Target, a DNA-binding transcriptional regulator of the MarR family from Actinomycetes: MNTLEPTAAERAEPRWLTPKERQLWLALVEFTNGLPRAIDRQLSQDSDVSGVEYSVLAAVSEASPEGVRSSDLAAQLQWERSRVSHLLRRMEARGFIGRCAASADGRGQEISLTEDGWATIRGAAPGHVEMVRETIFDPISVDQQDQLLSAIGSIREAFNERGLW
Starting design, a nanobody: QVQLQESGGGLVQAGGSLRLSCAASAADFRYFFMGWYRQAPGKERAAAAAAYDSDYTWAADSVKGRFTISRDNAKNTVYLQMNSLKPEDTAVYYCAAARNPLSPIKYWGQGTQVTVSS

Here is the predicted structure of the unmutated complex.
């Protein structure tokens, strides 16, 4: 069916969610609020890093040896630049990261891992992967995984079309 | 920085076997997530097999029992043994890598063609 979205003058009231859609929406909200906390708990207990520190270590390691700019990290984490800057300063003080001014263009600073940063991510990764397997993927079937991946893809595209993502 | 080079593709009759190899130019290869992806004509690229380390491997249901991934960290090489090949296995096979097990795939080989004739 080819329909145009109605104008504001044509809308009478919202298209309310069905009971099942409401249940799914509430579950999604709970999951997105709880997942970072669960990740923090596992990483703190096993490896003495926070979830966001782990995310930075992973992102910077993937960009080795070139490094990554703080602005690219902010976009990847979907954080404001000031929040990323505070995190990076703390991680630098912990000895996990360093800054490199010798980019090909000579512009700005690139974030790279120190020897301790590499040891930290390599030590943390196996337990983190095992937690992800046990809590997310072991409980669901291959068919559920395929359906979830497809649904997430469709939802992301809708956000992108609305300019919200 | 990381380069992946596949070899071992070619033409094979249904029921036959091939062994693909992927040589990696990388320090710290043993920490990489390694995988084989394939792209059949008109289809999206999909994972066929993966190795997180020597002790844990995975294969897609469509190839389970027929394809076996293995890795030799001393030679910086990952292999895909493909047995009992079927015409539907015809695809370009890509070696893939990420530095961390949960990171997006960043490194891809150029691909090697596997053609299975009926």
């Amino acid at each position: 069916m080819n329909t145009l979205e109605p104008t504001a003058a044509e809308r009478a009231e919202p298209r309310w969610l069905t009971p099942k859609e409401r249940q799914l929406w509430l579950a999604l909200v709970e999951f997105t609020n709880g997942l970072p906390r669960a990740i923090d708990r596992q990483l703190s207990q096993d490896s003495d890093v926070s979830g966001v520190e782990y995310s930075v270590l992973a992102a910077v390691s993937e960009a080795s040896p070139e490094g990554v700019r703080s602005s690219d990290l902010a976009a990847q984490l979907q954080w404001e630049r000031s929040r990323v800057s505070h995190l990076l300063r703390r991680m630098e003080a912990r000895g996990f990261i360093g800054r490199c001014a010798a980019s090909a263009d000579g512009r700005g600073q690139e974030i790279s891992l120190t020897e301790d940063g590499w040891a930290t991510i390599r030590g943390a990764a196996p337990g983190h992967v095992e937690m992800v397997r046990e809590t997310i993927f072991d409980p669901i079937s291959v068919d559920q995984q395929d359906q979830l991946l497809s649904a997430i893809g469709s939802i992301r595209e809708a956000f992108n079309e609305r300019g919200l993502w | 920085q990381v380069q992946l080079q596949e070899s071992g593709g070619g033409l094979v009759q249904a029921g036959g076997s091939l062994r693909l190899s992927c040589a990696a130019s990388a320090a710290d290869f043993r920490y990489f997530f390694m995988g084989w992806y394939r792209q059949a004509p008109g289809k999206e690229r999909a994972a066929a097999a993966a190795a997180y380390d020597s002790d844990y491997t995975w294969a897609a249901d469509s190839v389970k029992g027929r394809f076996t991934i293995s890795r030799d960290n001393a030679k910086n090489t990952v292999y895909l043994q493909m047995n009992s090949l079927k015409p539907e296995d015809t695809a370009v096979y890509y070696c893939a890598a990420a530095r961390n097990p949960l990171s997006p795939i960043k490194y891809w080989g150029q691909g090697t063609q596997v053609t299975v004739s009926s």

All the structures and binding outcomes described here are computed by models; none has been measured.

**Trial 1: Y31H and R99Y**

The first trial makes two replacements in the binder, Y31H in CDR1 and R99Y in CDR3 (residues are counted sequentially along each chain). The pair scores above the starting design in predicted binding and becomes the best design so far. In the starting design, Tyr31 packs against the target's Arg122, while Arg99 lies against Glu62 and Trp118 and makes a backbone hydrogen bond to Glu62. After the change, His31 hydrogen-bonds to Glu115 and packs on Trp118, and Tyr99 rests on Ser61, Ser64 and Trp118. The binder's Arg30 also gains a salt bridge with Glu115. A likely reason is that two aromatic side chains now meet the aromatic Trp118, but the trial cannot divide the credit between them.

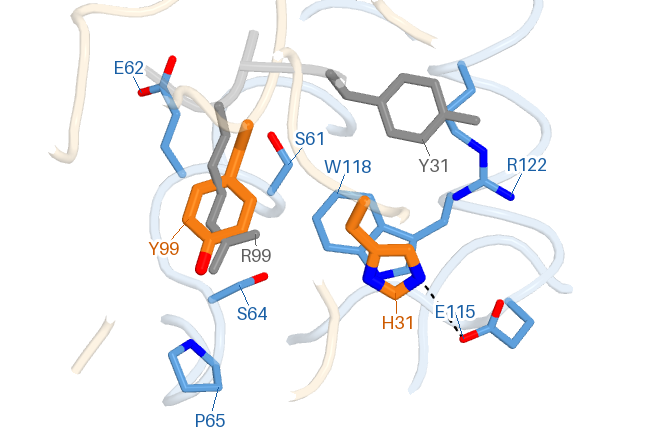
Close-up of R99Y and Y31H, with the old side chains in gray, the new ones in orange and target residues, including Ser61, Glu115 and Trp118, in blue. Each close-up shows one of several predicted models, with close polar atoms joined by dashes; the text follows the consensus of the predictions, so the two can differ.

**Trial 2: N100H**

N100H, in CDR3, scores above the best design so far and is carried forward. Before the replacement, Asn100 packs only on the target's Ile121. His100 keeps that contact, adds packing on Tyr54 and Ala58, and forms a hydrogen bond to Tyr54. The larger, aromatic yet polar side chain probably suits this helical surface because it can cover more of it and still offer a polar partner to Tyr54.

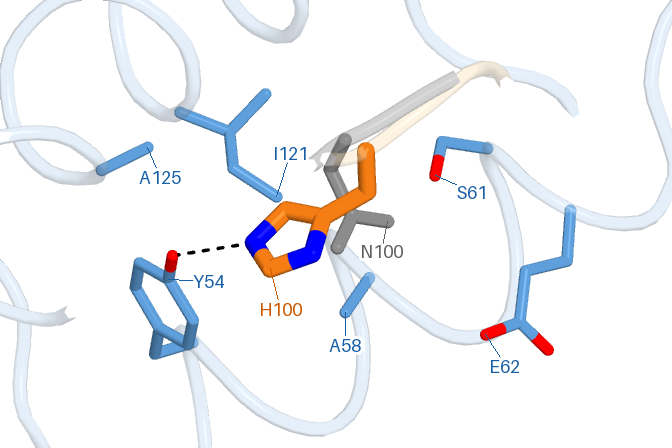
Close-up of N100H, with Tyr54, Ala58 and Ile121 among the target residues drawn.

**Trial 3: Y52W**

Y52W, in CDR2, scores level with the best design so far, which stays as it was. Tyr52 packs on the target's Arg122, Ala125 and Pro126, and its backbone hydrogen-bonds to Arg122. Trp52 keeps only the packing on Arg122, and the backbone hydrogen bond from His31 to Arg122 disappears too. On the other side of the ledger, the binder's Arg71 no longer sits close to the like-charged Arg122. That relief may offset the lost contacts, though this is only an inference.

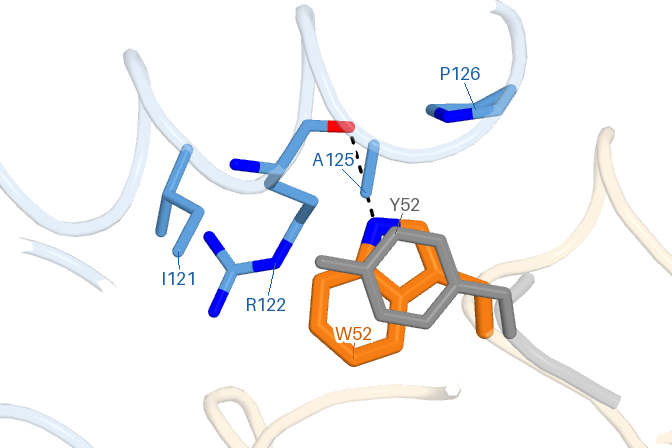
Close-up of Y52W, with Ile121, Arg122, Ala125 and Pro126 of the target drawn.

**Trial 4: D53R**

With D53R, also in CDR2, the design scores below the best design so far and is set aside. Asp53 only grazes the target's Arg122; Arg53 turns up at the edge of Pro126 instead. Around it, Asp28 gains a salt bridge with Arg122, His31 packs on Arg122 and His100 hydrogen-bonds to Ser61. Against those gains, Arg30 loses both its salt bridge with Glu115 and its backbone hydrogen bond to Arg122, and His31 leaves Trp118. Putting a positive charge near the target's own arginine is a plausible cause.

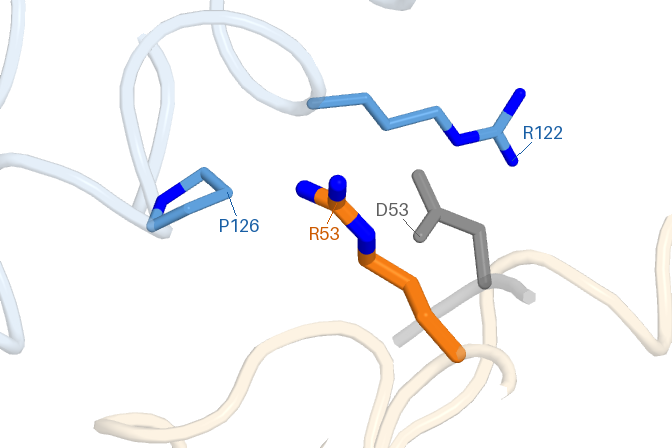
Close-up of D53R, with Arg122 and Pro126 of the target drawn.

**Trial 5: Y52W and Y99I**

This trial combines Y52W with Y99I in CDR3. It scores far below the best design so far, which is kept. Tyr52 and Tyr99 start with the contacts already described, on Arg122, Ala125 and Pro126 and on Ser61, Ser64 and Trp118 respectively. In the new model neither Trp52 nor Ile99 can be placed reliably, so there are no new contacts to interpret. Since Y52W alone scores level in this same design, suspicion falls on Y99I, or on the two together. Isoleucine lacks the aromatic ring that tyrosine offers Trp118.

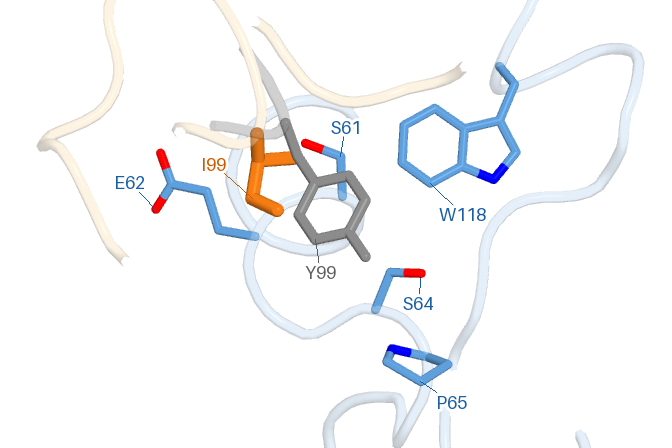
Close-up of Y99I, with Ser61, Ser64 and Trp118 among the target residues drawn.

**Trial 6: H31Y and Y99R**

H31Y and Y99R together restore the starting residues at both positions while His100 stays in place. The result scores far below the best design so far and is not carried forward. Tyr31 still packs on the target's Trp118, but the backbone hydrogen bond from position 31 to Arg122 is gone. Arg99 packs on Ser61, Glu62 and Ser64 and hydrogen-bonds to the backbones of both serines, yet it no longer touches Trp118. Elsewhere, Arg30 loses its salt bridge with Glu115, Ser103 its packing on Glu62, and Lys106 its hydrogen bond to the backbone of Ser64. These losses may outweigh Arg99's new polar contacts; the two replacements remain unseparated.

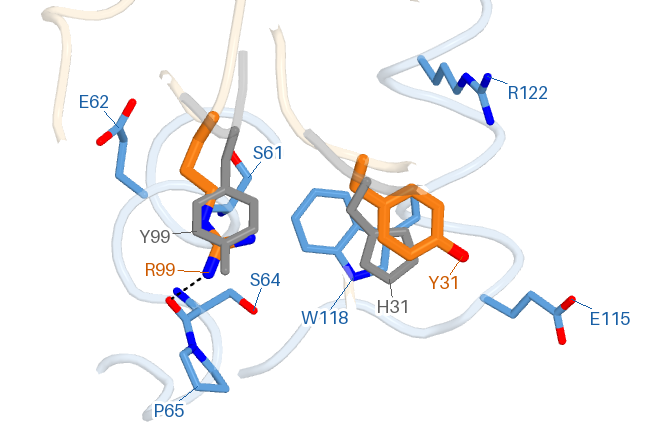
Close-up of Y99R and H31Y, with Glu62, Glu115 and Trp118 among the target residues drawn.

**Trial 7: F32L and Y52W**

Here Y52W returns alongside F32L in CDR1. The pair scores above the best design so far and replaces it. Position 32 lies at the fringe of the target's Arg122, with slight contact both before and after. Trp52 again packs on Arg122 without Tyr52's reach to Ala125 and Pro126, and His31 again loses its backbone hydrogen bond to Arg122. The contacts therefore do not explain the gain. Because Y52W alone scores level, F32L appears to matter, either by itself or in combination, but it is never tried alone.

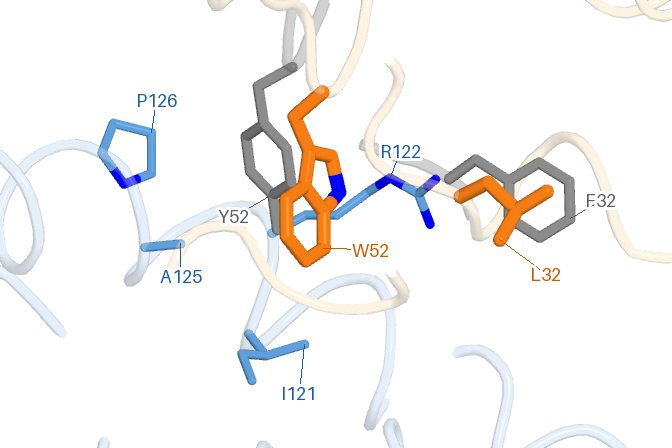
Close-up of Y52W and F32L, with Ile121, Arg122, Ala125 and Pro126 of the target drawn.

**Trial 8: S54A**

S54A, in CDR2, scores level with the best design so far, which is retained. Neither Ser54 nor Ala54 has a lasting contact with the target. Removing a small hydroxyl that meets nothing on the target would be expected to change little.

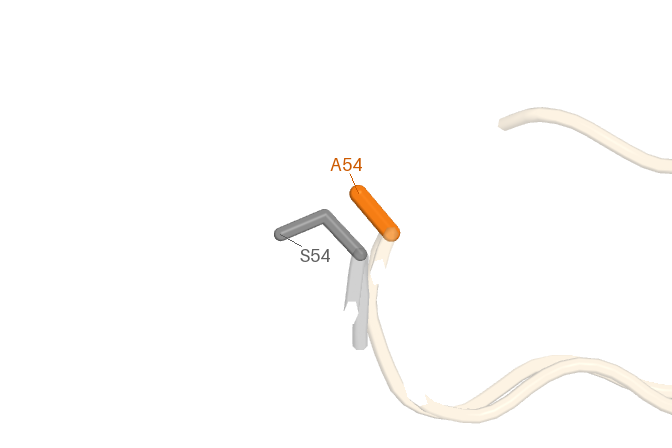
Close-up of S54A, where no target residue is close enough to be drawn.

**Trial 9: F33L**

F33L, in CDR1, scores above the best design so far and is carried forward. Neither Phe33 nor Leu33 holds a steady contact with the target, and the one change nearby is a loss, the backbone hydrogen bond from Arg30 to Arg122. The contacts offer no explanation for the gain. An indirect effect within the binder is possible, but nothing here shows it.

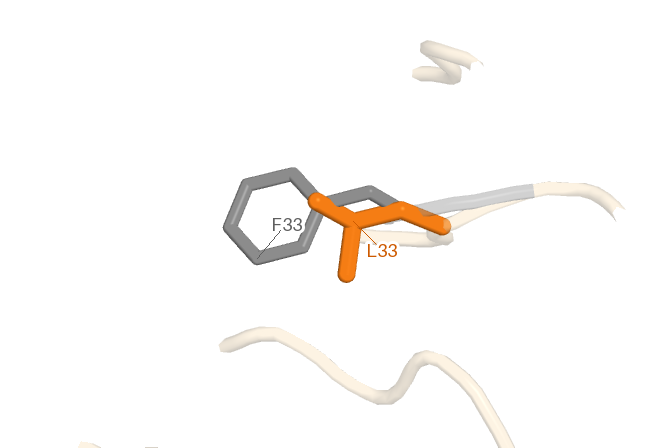
Close-up of F33L, where no target residue is close enough to be drawn.

**Trial 10: L102V**

L102V, in CDR3, scores below the best design so far and is dropped. Leu102 packs on the target's Val129, whereas Val102 only skims it. Lys106 also loses its hydrogen bond to the backbone of Glu62. Valine's shorter side chain probably fills less of this nonpolar site.

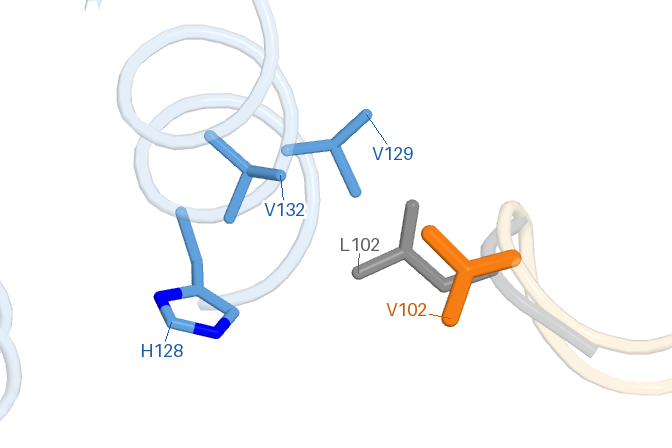
Close-up of L102V, with His128, Val129 and Val132 of the target drawn.

**Trial 11: Y56W**

Y56W, in CDR2, scores level with the best design so far, and no change is adopted. Tyr56 and Trp56 both pack on the target's Pro126, as might be expected of two large aromatic side chains. Asp53 loses its salt bridge with Arg122 in the new model, without a visible penalty in the predicted outcome.

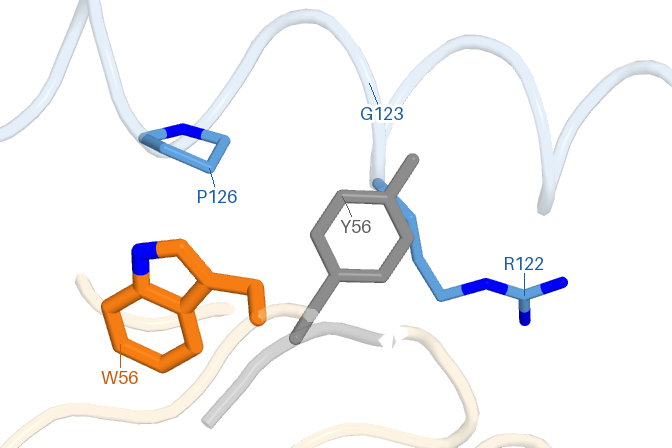
Close-up of Y56W, with Arg122, Gly123 and Pro126 of the target drawn.

**Trial 12: Y99L and S103G**

Two CDR3 replacements, Y99L and S103G, are made together. They score far below the best design so far, which stands. Leu99 keeps Tyr99's contacts with Ser61, Ser64 and Trp118 and adds Glu62, so lost contact at position 99 is not the explanation. Ser103 hydrogen-bonds to Glu62 and packs on it, while Gly103 scarcely meets it. Trp52 also loses its packing on Ile121. Glycine has no side chain with which to hold Glu62, which may contribute, but the pair leaves the shares unsettled.

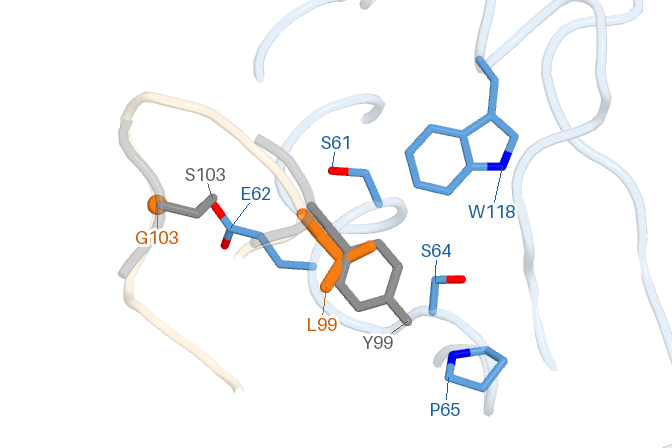
Close-up of Y99L and S103G, with Ser61, Glu62, Ser64 and Trp118 among the target residues drawn.

**Trial 13: D28I and S103K**

D28I in CDR1 and S103K in CDR3 are tried together, and they score far below the best design so far, which is unchanged. Asp28 and Ile28 both pack on the target's Pro65. Lys103 packs on Ala58 and Glu62 but gives up serine's hydrogen bond to Glu62, and no salt bridge appears in its place. Tyr99 gains packing on Glu62 and a hydrogen bond to the backbone of Ser64, while His31 loses its hydrogen bond to Trp118 and Lys106 its bond to the backbone of Ser64. This mixed exchange does not clearly account for so large a drop.

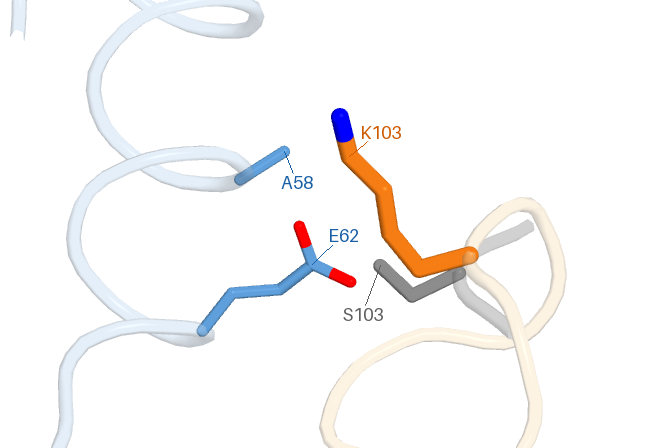
Close-up of S103K, with Ala58 and Glu62 of the target drawn.

**Trial 14: H31P and Y99F**

H31P and Y99F are introduced together, and the design scores far below the best design so far, so neither is kept. His31 hydrogen-bonds to the target's Glu115 and Trp118 and packs on Trp118; Pro31 has no steady contact at all. Phe99 packs on Ser61, Glu62 and Ser64 but not on Trp118. Leu32 and Asp53 now pack on Arg122, while Trp52 loses Ile121 and Arg122. The likeliest reason is that both replaced positions let go of Trp118, though their effects cannot be separated.

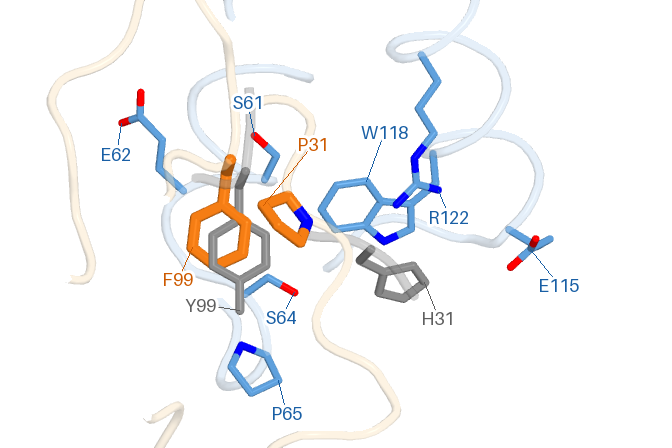
Close-up of Y99F and H31P, with Ser61, Glu115 and Trp118 among the target residues drawn.

**Trial 15: L102M**

L102M scores level with the best design so far, which is left as it is. Leu102 packs on Val129, and Met102 packs on both Val129 and Val132. Both side chains are nonpolar and fairly long, which may be why they serve about equally well here.

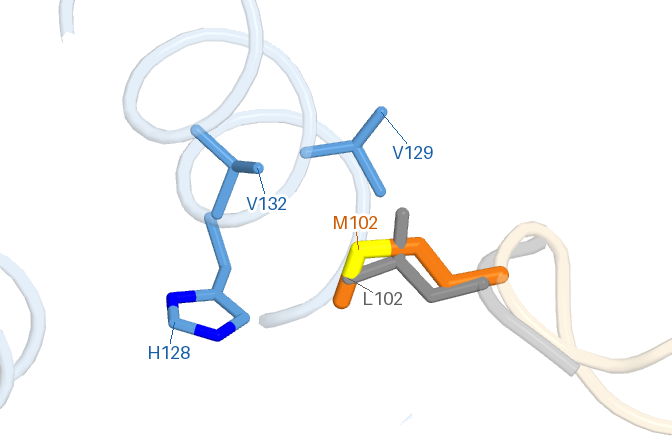
Close-up of L102M, with His128, Val129 and Val132 of the target drawn.

**Trial 16: P101D**

P101D, in CDR3, scores far below the best design so far and is rejected. Asp101 still packs on the target's Ala125 and Val129, just as Pro101 does, and His100 even gains a hydrogen bond to Glu62. However, Trp52 loses its packing on Ile121 and Ala125, and Asp53 loses its salt bridge with Arg122. A charged side chain against a nonpolar patch is a probable cause.

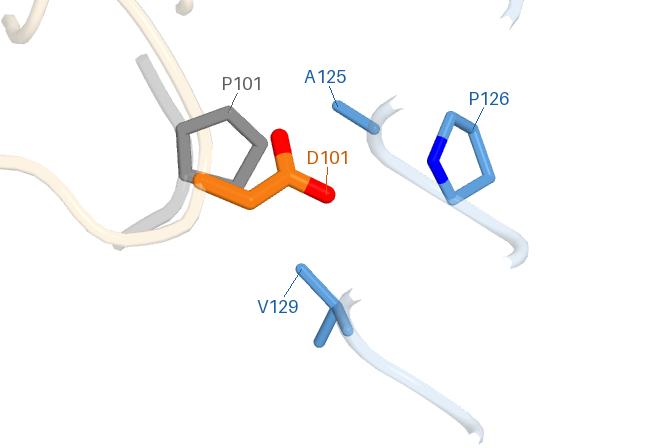
Close-up of P101D, with Ala125, Pro126 and Val129 of the target drawn.

**The overall best design**

The best design overall is the one reached with F33L. It carries Y31H, F32L, F33L, Y52W, R99Y and N100H, and it scores far above the starting design in predicted binding.

Final design: QVQLQESGGGLVQAGGSLRLSCAASAADFRHLLMGWYRQAPGKERAAAAAAWDSDYTWAADSVKGRFTISRDNAKNTVYLQMNSLKPEDTAVYYCAAAYHPLSPIKYWGQGTQVTVSS

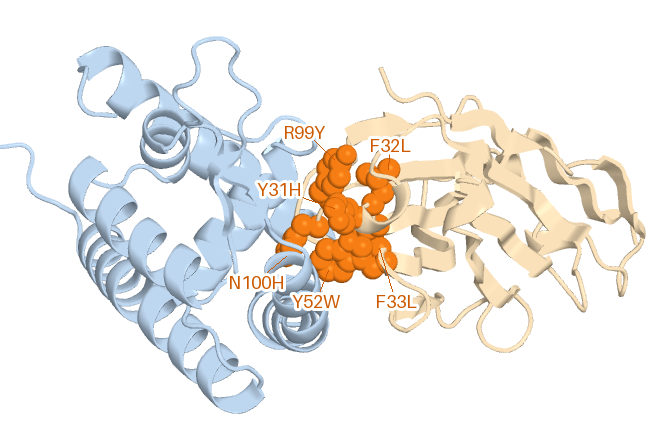
The whole final complex, with the target in pale blue, the binder in pale orange and the side chains that differ from the start as orange spheres.

**What this target favors in a binder**

The predictions favor a CDR3 that carries much of the interface. Position 99 favors tyrosine, set against Ser61, Ser64 and Trp118: arginine, isoleucine, leucine and phenylalanine all appear in designs that score far below, though always beside another replacement. Histidine at 100 suits Tyr54, Ala58 and Ile121. Position 101 needs a nonpolar residue such as proline and should not carry aspartate's charge. Position 102 wants a longer nonpolar side chain, leucine or methionine, rather than valine. Serine at 103 pairs well with Glu62; glycine and lysine both come with large drops, again in paired trials.

In CDR1, histidine at 31 can serve both Glu115 and Trp118, and proline is best avoided, with the caution that position 31 is only ever changed together with 99. Leucine at 32 and 33 accompanies gains that the contacts do not explain. In CDR2, large aromatic residues suit 52 and 56, where tyrosine and tryptophan perform alike, and 54 tolerates serine or alanine. Position 53 should not be arginine, probably because Arg122 is close by.

Overall, the predictions favor aromatic and polar side chains around Trp118, Glu62 and Glu115, nonpolar ones over Ala125 and Val129, and no added positive charge beside Arg122.